The target was a bacterial MarR family transcriptional regulator.

Target sequence: MSELSVAGVLLSDLVIEVFRANSFLLAEGDELTRPFGLTSARWQILGVVEHAPAPVANVARIMGLSRQSVQQTADALERDGLITYQDNPHHRRAKLMVITPRAQRAMQRIREVQARWANTLAERYNEAELSTTLAVLRRLNDPGGARDPQHHTETVEAPT

Starting binder sequence: SYRAEMKRRLSAAMEGYSDEDFKAFVIDNLARAAEDDSEDEARRRLSGMTLDELMDAFVDRFL

Predicted structure:
Amino acid sequence: MSELSVAGVLLSDLVIEVFRANSFLLAEGDELTRPFGLTSARWQILGVVEHAPAPVANVARIMGLSRQSVQQTADALERDGLITYQDNPHHRRAKLMVITPRAQRAMQRIREVQARWANTLAERYNEAELSTTLAVLRRLNDPGGARDPQHHTETVEAPT
Amino acid sequence: SYRAEMKRRLSAAMEGYSDEDFKAFVIDNLARAAEDDSEDEARRRLSGMTLDELMDAFVDRFL
């Protein structure tokens, strides 16, 4: 039944550690964004729509989350003045989430804090360790061995 | 069995966590992945499950 090779066991442990790392990084994101009235979840949604207005369904697909969860967060963001809902000129039923200038300013400040956090955390590792780990995770996420870059962190994808 | 092996690997990775923290970790991941419920609805449903049931669900969903 449990006929895993040595490499199979190592990969299984790695997959479990990806889920643990995701939990850690979401908690860190909550702390980093708290001074701006945000959470990791709100920050991630704002990150998606900052590049281009998008319907809730598209954001949910990109993030791997239920449409209902993204809708709930989007409504809260709209109440707080961080997004607006605008008509889609090509699809009247699919409102677009559009980031507000207030939220854009918050995102810029968060990126500054995030850069300092990332540089500090990175001091725990050498570059060879990070480079090898990154290569392994990219191959795991790329079924053909060459992955189209979508600005997802490895911790936001939790394939099953 | 495969499920038993993965539950053992999961338990080993979570060594040092209280049962409460271990449950929270599993619930967080399952709720985030819920397709038909809001995350809050999924959390309420999952909070009534034992750790063993939650580990079964985690392995079945993700591993």

Every structure and binding effect described here was predicted by computation rather than measured.

Were the binder to take on N29A+S38N, the predicted result would be a loss of binding relative to the starting design, which served as the reference until a mutant surpassed it. Binder Asn29, in helix 2, had rested against target Phe19, while the loop residue Ser38 had lain against target Gln68 and made a backbone hydrogen bond with it. The mutant could not be placed reliably on the target, so the fate of these contacts was unknown.

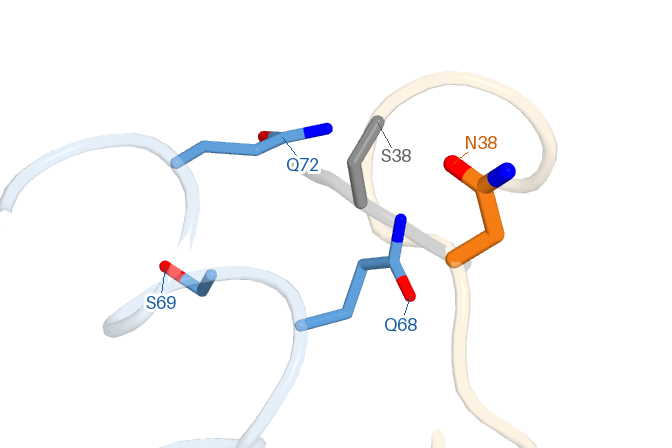
The S38N replacement near target Gln68, Ser69 and Gln72, with the old side chain in gray, the new one in orange and target residues in blue. Each close-up shows one of several predicted models, with close polar atoms joined by dashes; only those that persist from model to model count as bonds in the text.

Y2Q+M14R was likely to be highly detrimental to binding. In the binder's first helix, Tyr2 had no steady partner, whereas Met14 lay against target Arg20. An arginine at 14 would bring like charges together, a plausible cause, although no dependable complex emerged to confirm it.

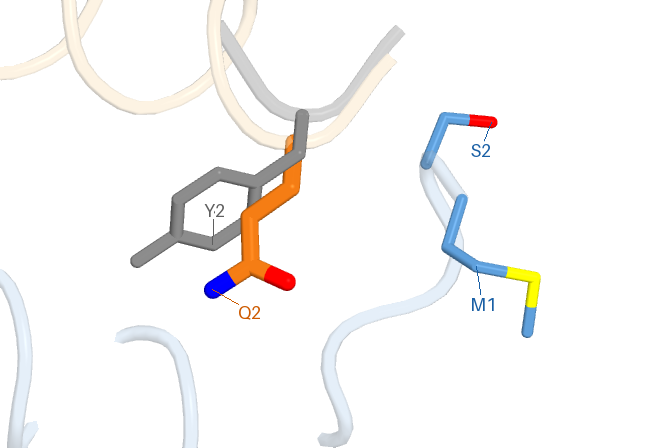
The Y2Q replacement near target Met1 and Ser2.

Carrying R9W+D40Y, the binder was predicted to engage the target far less readily, and its position became uncertain. Binder Arg9 in helix 1 had formed a salt bridge with target Asp13, and Asp40 in helix 3 a hydrogen bond with target Gln72. Both charged side chains gave way to bulky aromatics, which probably suited these polar partners poorly.

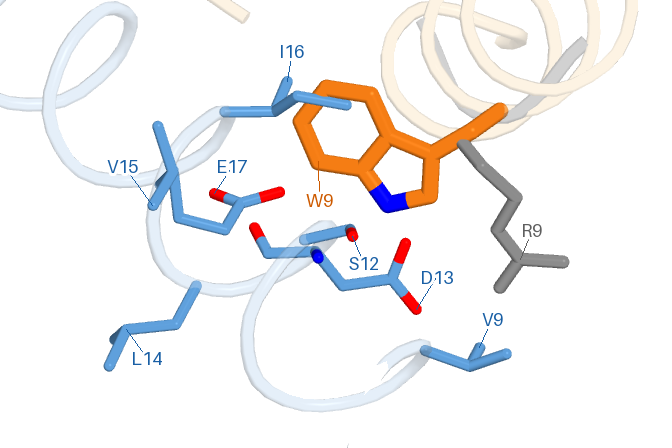
The R9W replacement, overlaid on the earlier pose, beside target Asp13 and its neighbours from Val9 to Glu17.

With Y17E+D37E, the predicted result was an improvement in binding. The binder's loop residue Tyr17 had leaned on target Arg20 and hydrogen-bonded to it, whereas Glu17 only grazed it. In the next loop, Glu37 kept the backbone hydrogen bond that Asp37 had made with target Ser66. These contacts did not explain the gain, though a negative charge near Arg20 may have helped. Both replacements were carried into the new reference.

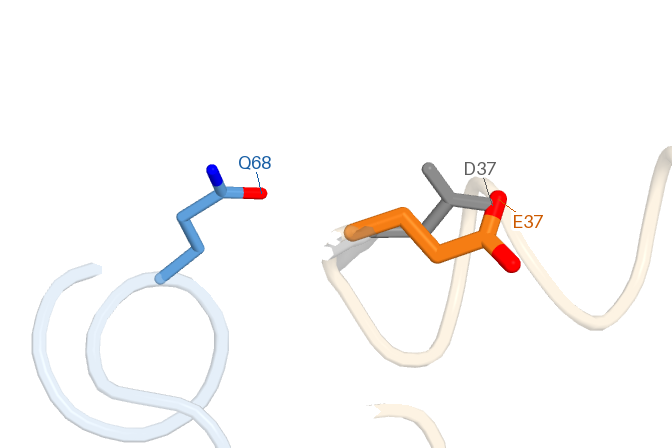
The D37E replacement near target Gln68.

Relative to that reference, E41R+F58Y was expected to be very damaging to binding. Binder Glu41, in helix 3, had no consistent contact, but Phe58 in helix 4 sat against target Phe19. The mutant had no well-defined binding position. A hydroxyl added to this nonpolar pairing may have been costly, as may the charge reversal at 41.

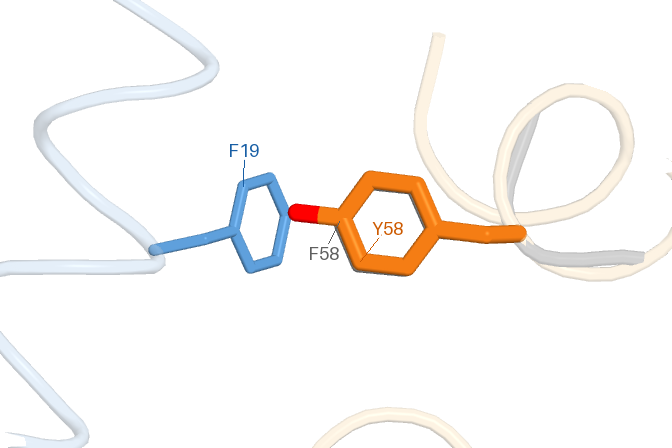
The F58Y replacement, overlaid on the earlier pose, beside target Phe19.

Bearing A13S+L63D, the binder was modelled as binding much less readily. In helix 1, Ala13 had brushed target Ile16, Glu17 and Arg20, and Ser13 made a backbone hydrogen bond with Arg20. At the binder's C-terminus, Leu63 had covered target Val15 and Ile16, but Asp63 held no steady contact, presumably because a carboxylate was ill suited to that hydrophobic surface.

Contacts also shifted elsewhere. Binder Tyr2 and Glu5 met target Leu4, and binder Met6 met target Val15. Meanwhile, binder Asn29 and Glu37 lost hydrogen bonds to target Ser23 and Ser66, respectively, and binder Ser38 left target Gln68.

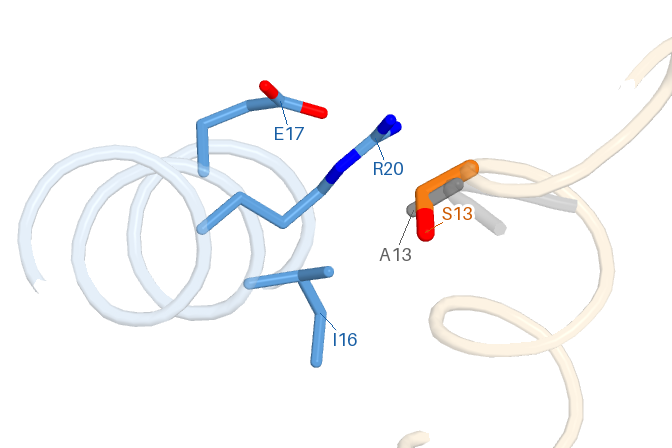
The A13S replacement near target Ile16, Glu17 and Arg20.

Were L10P+R32F introduced, a large loss of binding would be expected. In the reference, binder Leu10 rested on target Ile16, and Arg32 in helix 2 lay along target Leu26. No credible arrangement was found for the mutant. Proline lacks the amide hydrogen that a helix needs and may have distorted helix 1, leaving the effect of Phe32 impossible to judge.

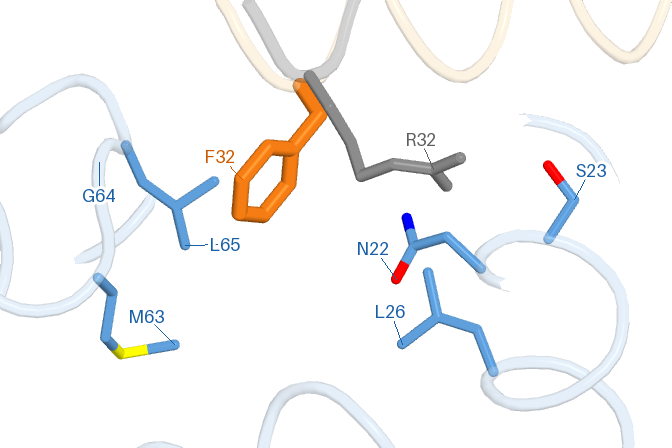
The R32F replacement, overlaid on the earlier pose, near target Asn22, Ser23, Leu26, Met63, Gly64 and Leu65.

E39M+L63M was likely to be beneficial for binding. In binder helix 3, Glu39 had made a backbone hydrogen bond with target Ser69, while Met39 lightly touched target Leu65 and Ser69. Binder Met63 lay against target Ser12 and Ile16, where leucine had met Val15 and Ile16. Flexible, nonpolar methionine may have fitted either site better, but the two contributions were not separated. This mutant became the reference.

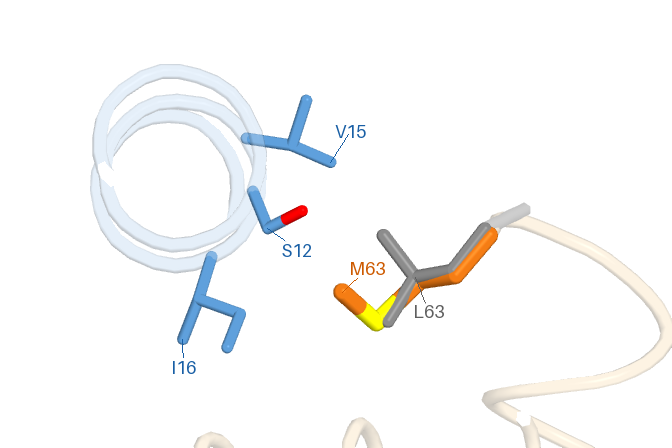
The L63M replacement near target Ser12, Val15 and Ile16.

Given A13L+E37M, the binder was predicted to bind less readily. Its Leu13 pressed against target Asp13 and Ile16 and made a backbone hydrogen bond with Arg20, where alanine had made only glancing contacts. Binder Met37 preserved the backbone bond to target Ser66. Added contact thus brought no benefit, perhaps because leucine crowded a charged aspartate or because the charge at 37 had been useful.

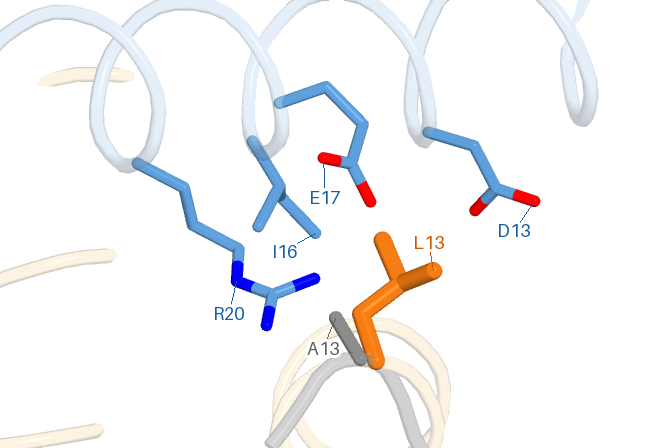
The A13L replacement near target Asp13, Ile16, Glu17 and Arg20.

Adopting D40H+F58H led to a large predicted loss of binding, with no trustworthy model of the complex. Binder Asp40 was only just in reach of target Gln72 in this reference, while Phe58 still lay against target Phe19. Histidine is smaller and more polar than phenylalanine and probably made a poorer partner for that ring, although His40 may have shared responsibility.

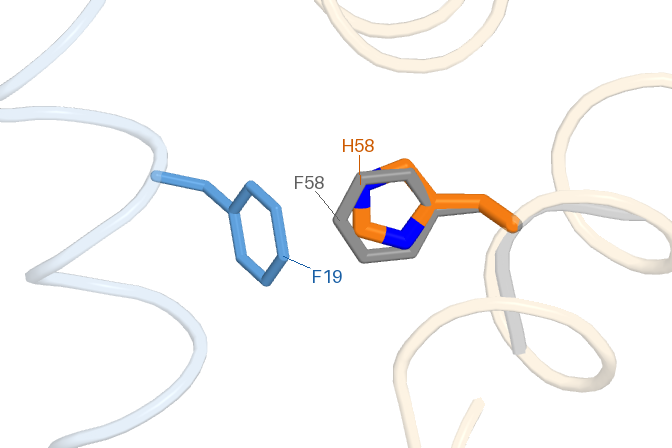
The F58H replacement, overlaid on the earlier pose, beside target Phe19.

E17D+F58W appeared roughly neutral for predicted binding and was not retained. Binder Asp17 skimmed target Arg20 just as glutamate had. Trp58 kept the contact with target Phe19 and extended to Ile16, while binder Met63 moved from Ile16 to Val15. A large, mostly nonpolar ring therefore seemed acceptable at 58, though it may only have taken over surface that methionine had already covered.

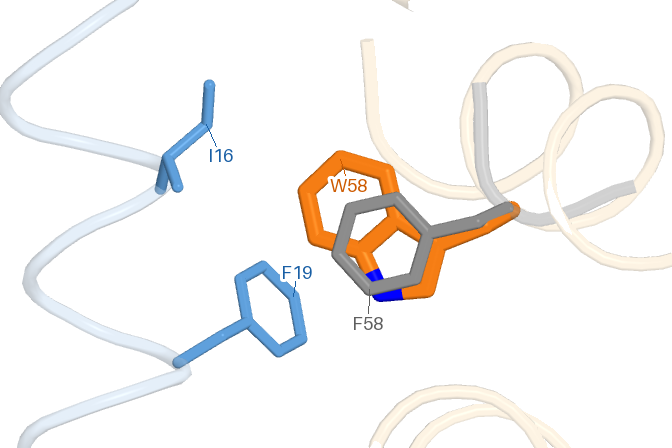
The F58W replacement beside target Ile16 and Phe19.

With N29L+S38L in place, the binder was expected to bind far less readily. Its Asn29 and Ser38 had adjoined target Phe19 and Gln68, respectively, and the mutant could not be positioned with confidence. Leucine might have seemed a natural partner for Phe19, but this second failure at the same pair of positions suggested that at least one needed its original polar side chain.

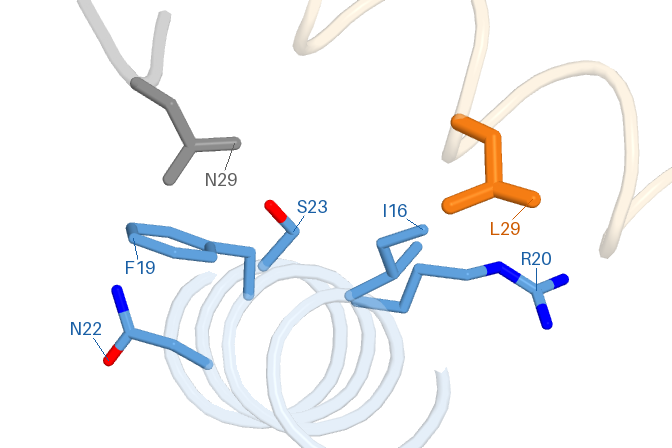
The N29L replacement, overlaid on the earlier pose, near target Ile16, Phe19, Arg20, Asn22 and Ser23.

Were the binder to acquire E5S+D36Y, the computed result would be weaker binding. Its Glu5, in helix 1, had grazed target Leu4, and the shorter serine had no steady contact. The binder's loop residue Asp36 had skirted target Ser66 and Gln68, while tyrosine brushed only Gln68. Such marginal contacts explained little, although both replacements removed a negative charge.

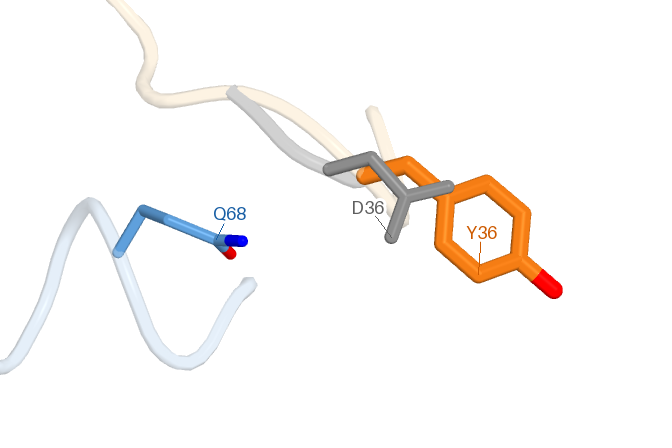
The D36Y replacement near target Gln68.

D40E+F58Y was predicted to be severely detrimental to binding, and the mutant's placement was unresolved. Glutamate kept the charge of binder Asp40, which lay at the fringe of target Gln72, while tyrosine again added a hydroxyl to the ring facing target Phe19. A second large loss, this time with a conservative companion, strengthened the case against Tyr58 without isolating it.

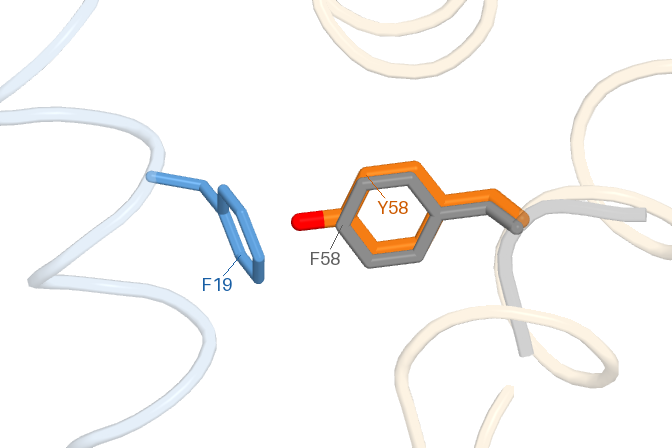
The F58Y replacement beside target Phe19.

Once it carried M6I+E35K, the binder was predicted to bind more readily. In helix 1, Met6 had rested on target Ser12, whereas Ile6 made light contact with Leu4, Ser12 and Ile16. The binder's loop residue Glu35 had grazed target Ser66, and lysine had no stable partner. Binder Met63 also gained contact with target Val15. A subtly better hydrophobic fit was possible, though the contacts gave no clear explanation. Both replacements passed into the reference.

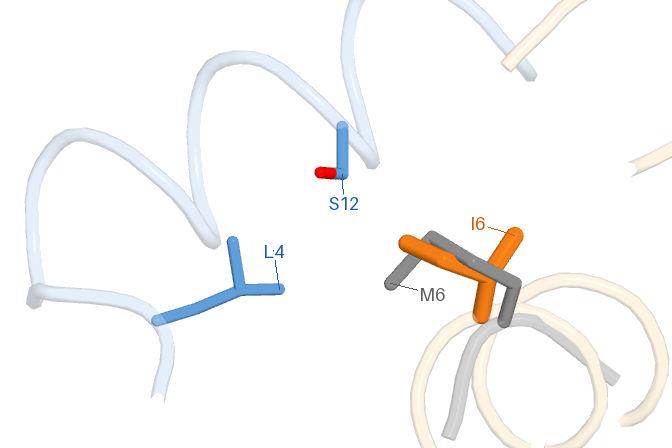
The M6I replacement near target Leu4 and Ser12.

Introducing Y2N+D36P resulted in a modelled loss of binding. Binder Tyr2, which in this reference lay against target Leu4, gave way to an asparagine that hydrogen-bonded to the backbone of target Ser2. Pro36 kept aspartate's faint contacts with target Ser66 and Gln68. Binder Lys35 settled against Ser66, but Asp40 lost the hydrogen bond it had been making with target Gln72. The new contacts apparently did not repay the loss of that bond or of the aromatic cover on Leu4.

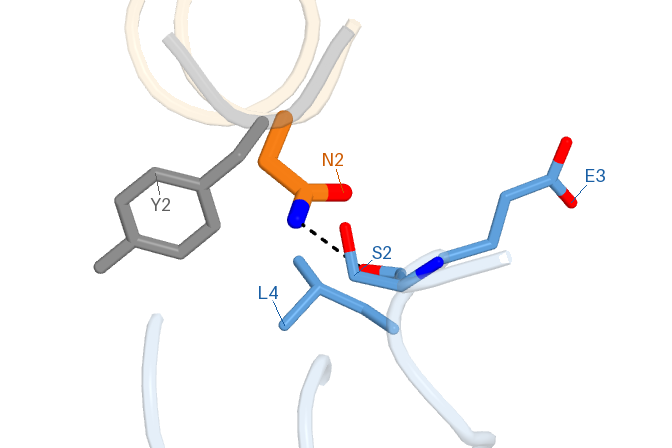
The Y2N replacement near target Ser2, Glu3 and Leu4.

S38D+A57L was likely to be strongly unfavorable for binding. Binder Asp38 kept serine's contact with target Gln68, added a backbone hydrogen bond to it and reached Ser69. Position 57, in binder helix 4, had no steady target contact as alanine or leucine. The contacts did not account for the loss. Confining a charge at the interface may have been costly, or the larger Leu57 may have disturbed the binder's fold.

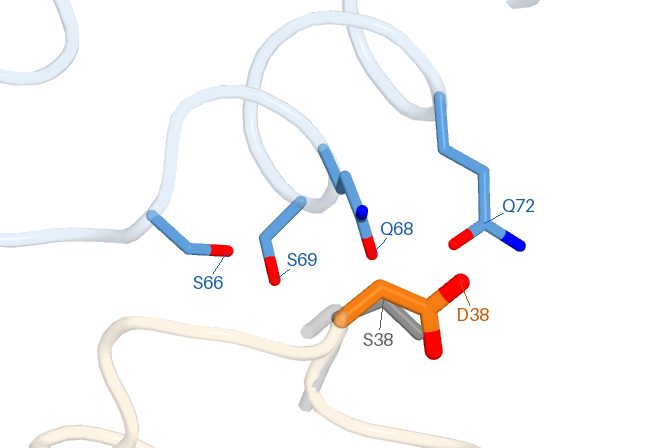
The S38D replacement near target Ser66, Gln68, Ser69 and Gln72.

Altered by L10F+M39N, the binder was expected to bind less readily. Its Phe10 lay on target Ile16, as leucine had, so the extra bulk found no new partner. Binder Met39 had been making a backbone hydrogen bond with target Ser69, which Asn39 only brushed. Asparagine is a poor helix former and may have unsettled the start of helix 3, though Phe10 could also have contributed.

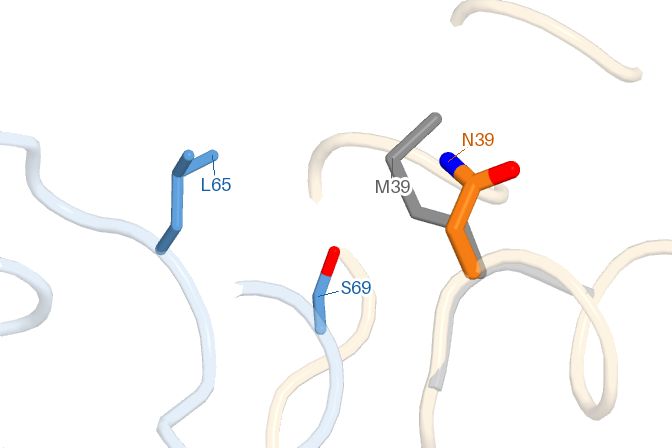
The M39N replacement near target Leu65 and Ser69.

The best design overall was therefore the reference established by M6I+E35K. It carried M6I+Y17E+E35K+D37E+E39M+L63M and was predicted to bind far better than the starting design, through a confidently modelled interface.

Final binder sequence: SYRAEIKRRLSAAMEGESDEDFKAFVIDNLARAAKDESMDEARRRLSGMTLDELMDAFVDRFM

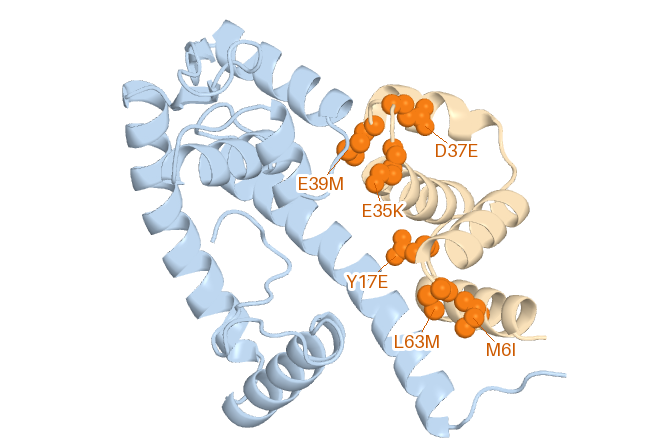
The whole final complex, with the target in pale blue, the binder in pale orange and side chains that differ from the start as orange spheres.

Because replacements were always made in pairs, the preferences of single positions remained inferences. The predictions favored a largely nonpolar face against the target helix bearing Val15, Ile16 and Phe19. Binder Phe25, Phe58 and Phe62 gathered around target Phe19 together with Asn29, binder Leu10 covered target Ile16, and binder Met63 lay against target Ser12 and Val15. Toward the edges, binder Tyr2 covered target Leu4, while binder Met14 and Phe25 lay along target Arg20, with Phe25 also meeting Ser23.

The predictions also favored specific polar partners around this core: binder Arg9 for a salt bridge with target Asp13, and binder Asp40 for a hydrogen bond with target Gln72. Binder Arg32 lay along target Leu65, Glu37 and Met39 made backbone hydrogen bonds with target Ser66 and Ser69, and a small serine at 38 fitted against target Gln68.

The changes to avoid, on the same predicted evidence, were tyrosine or histidine at binder position 58, a negative charge at 63, a positive charge at 14, proline within helix 1, and larger side chains at 13 or 38. Every mutant that replaced Asn29, Asp36 or Asp40 also fared worse. Extra contacts were no guarantee of improvement, and the favored designs left the phenylalanine cluster and salt bridge intact while adjusting the residues around them.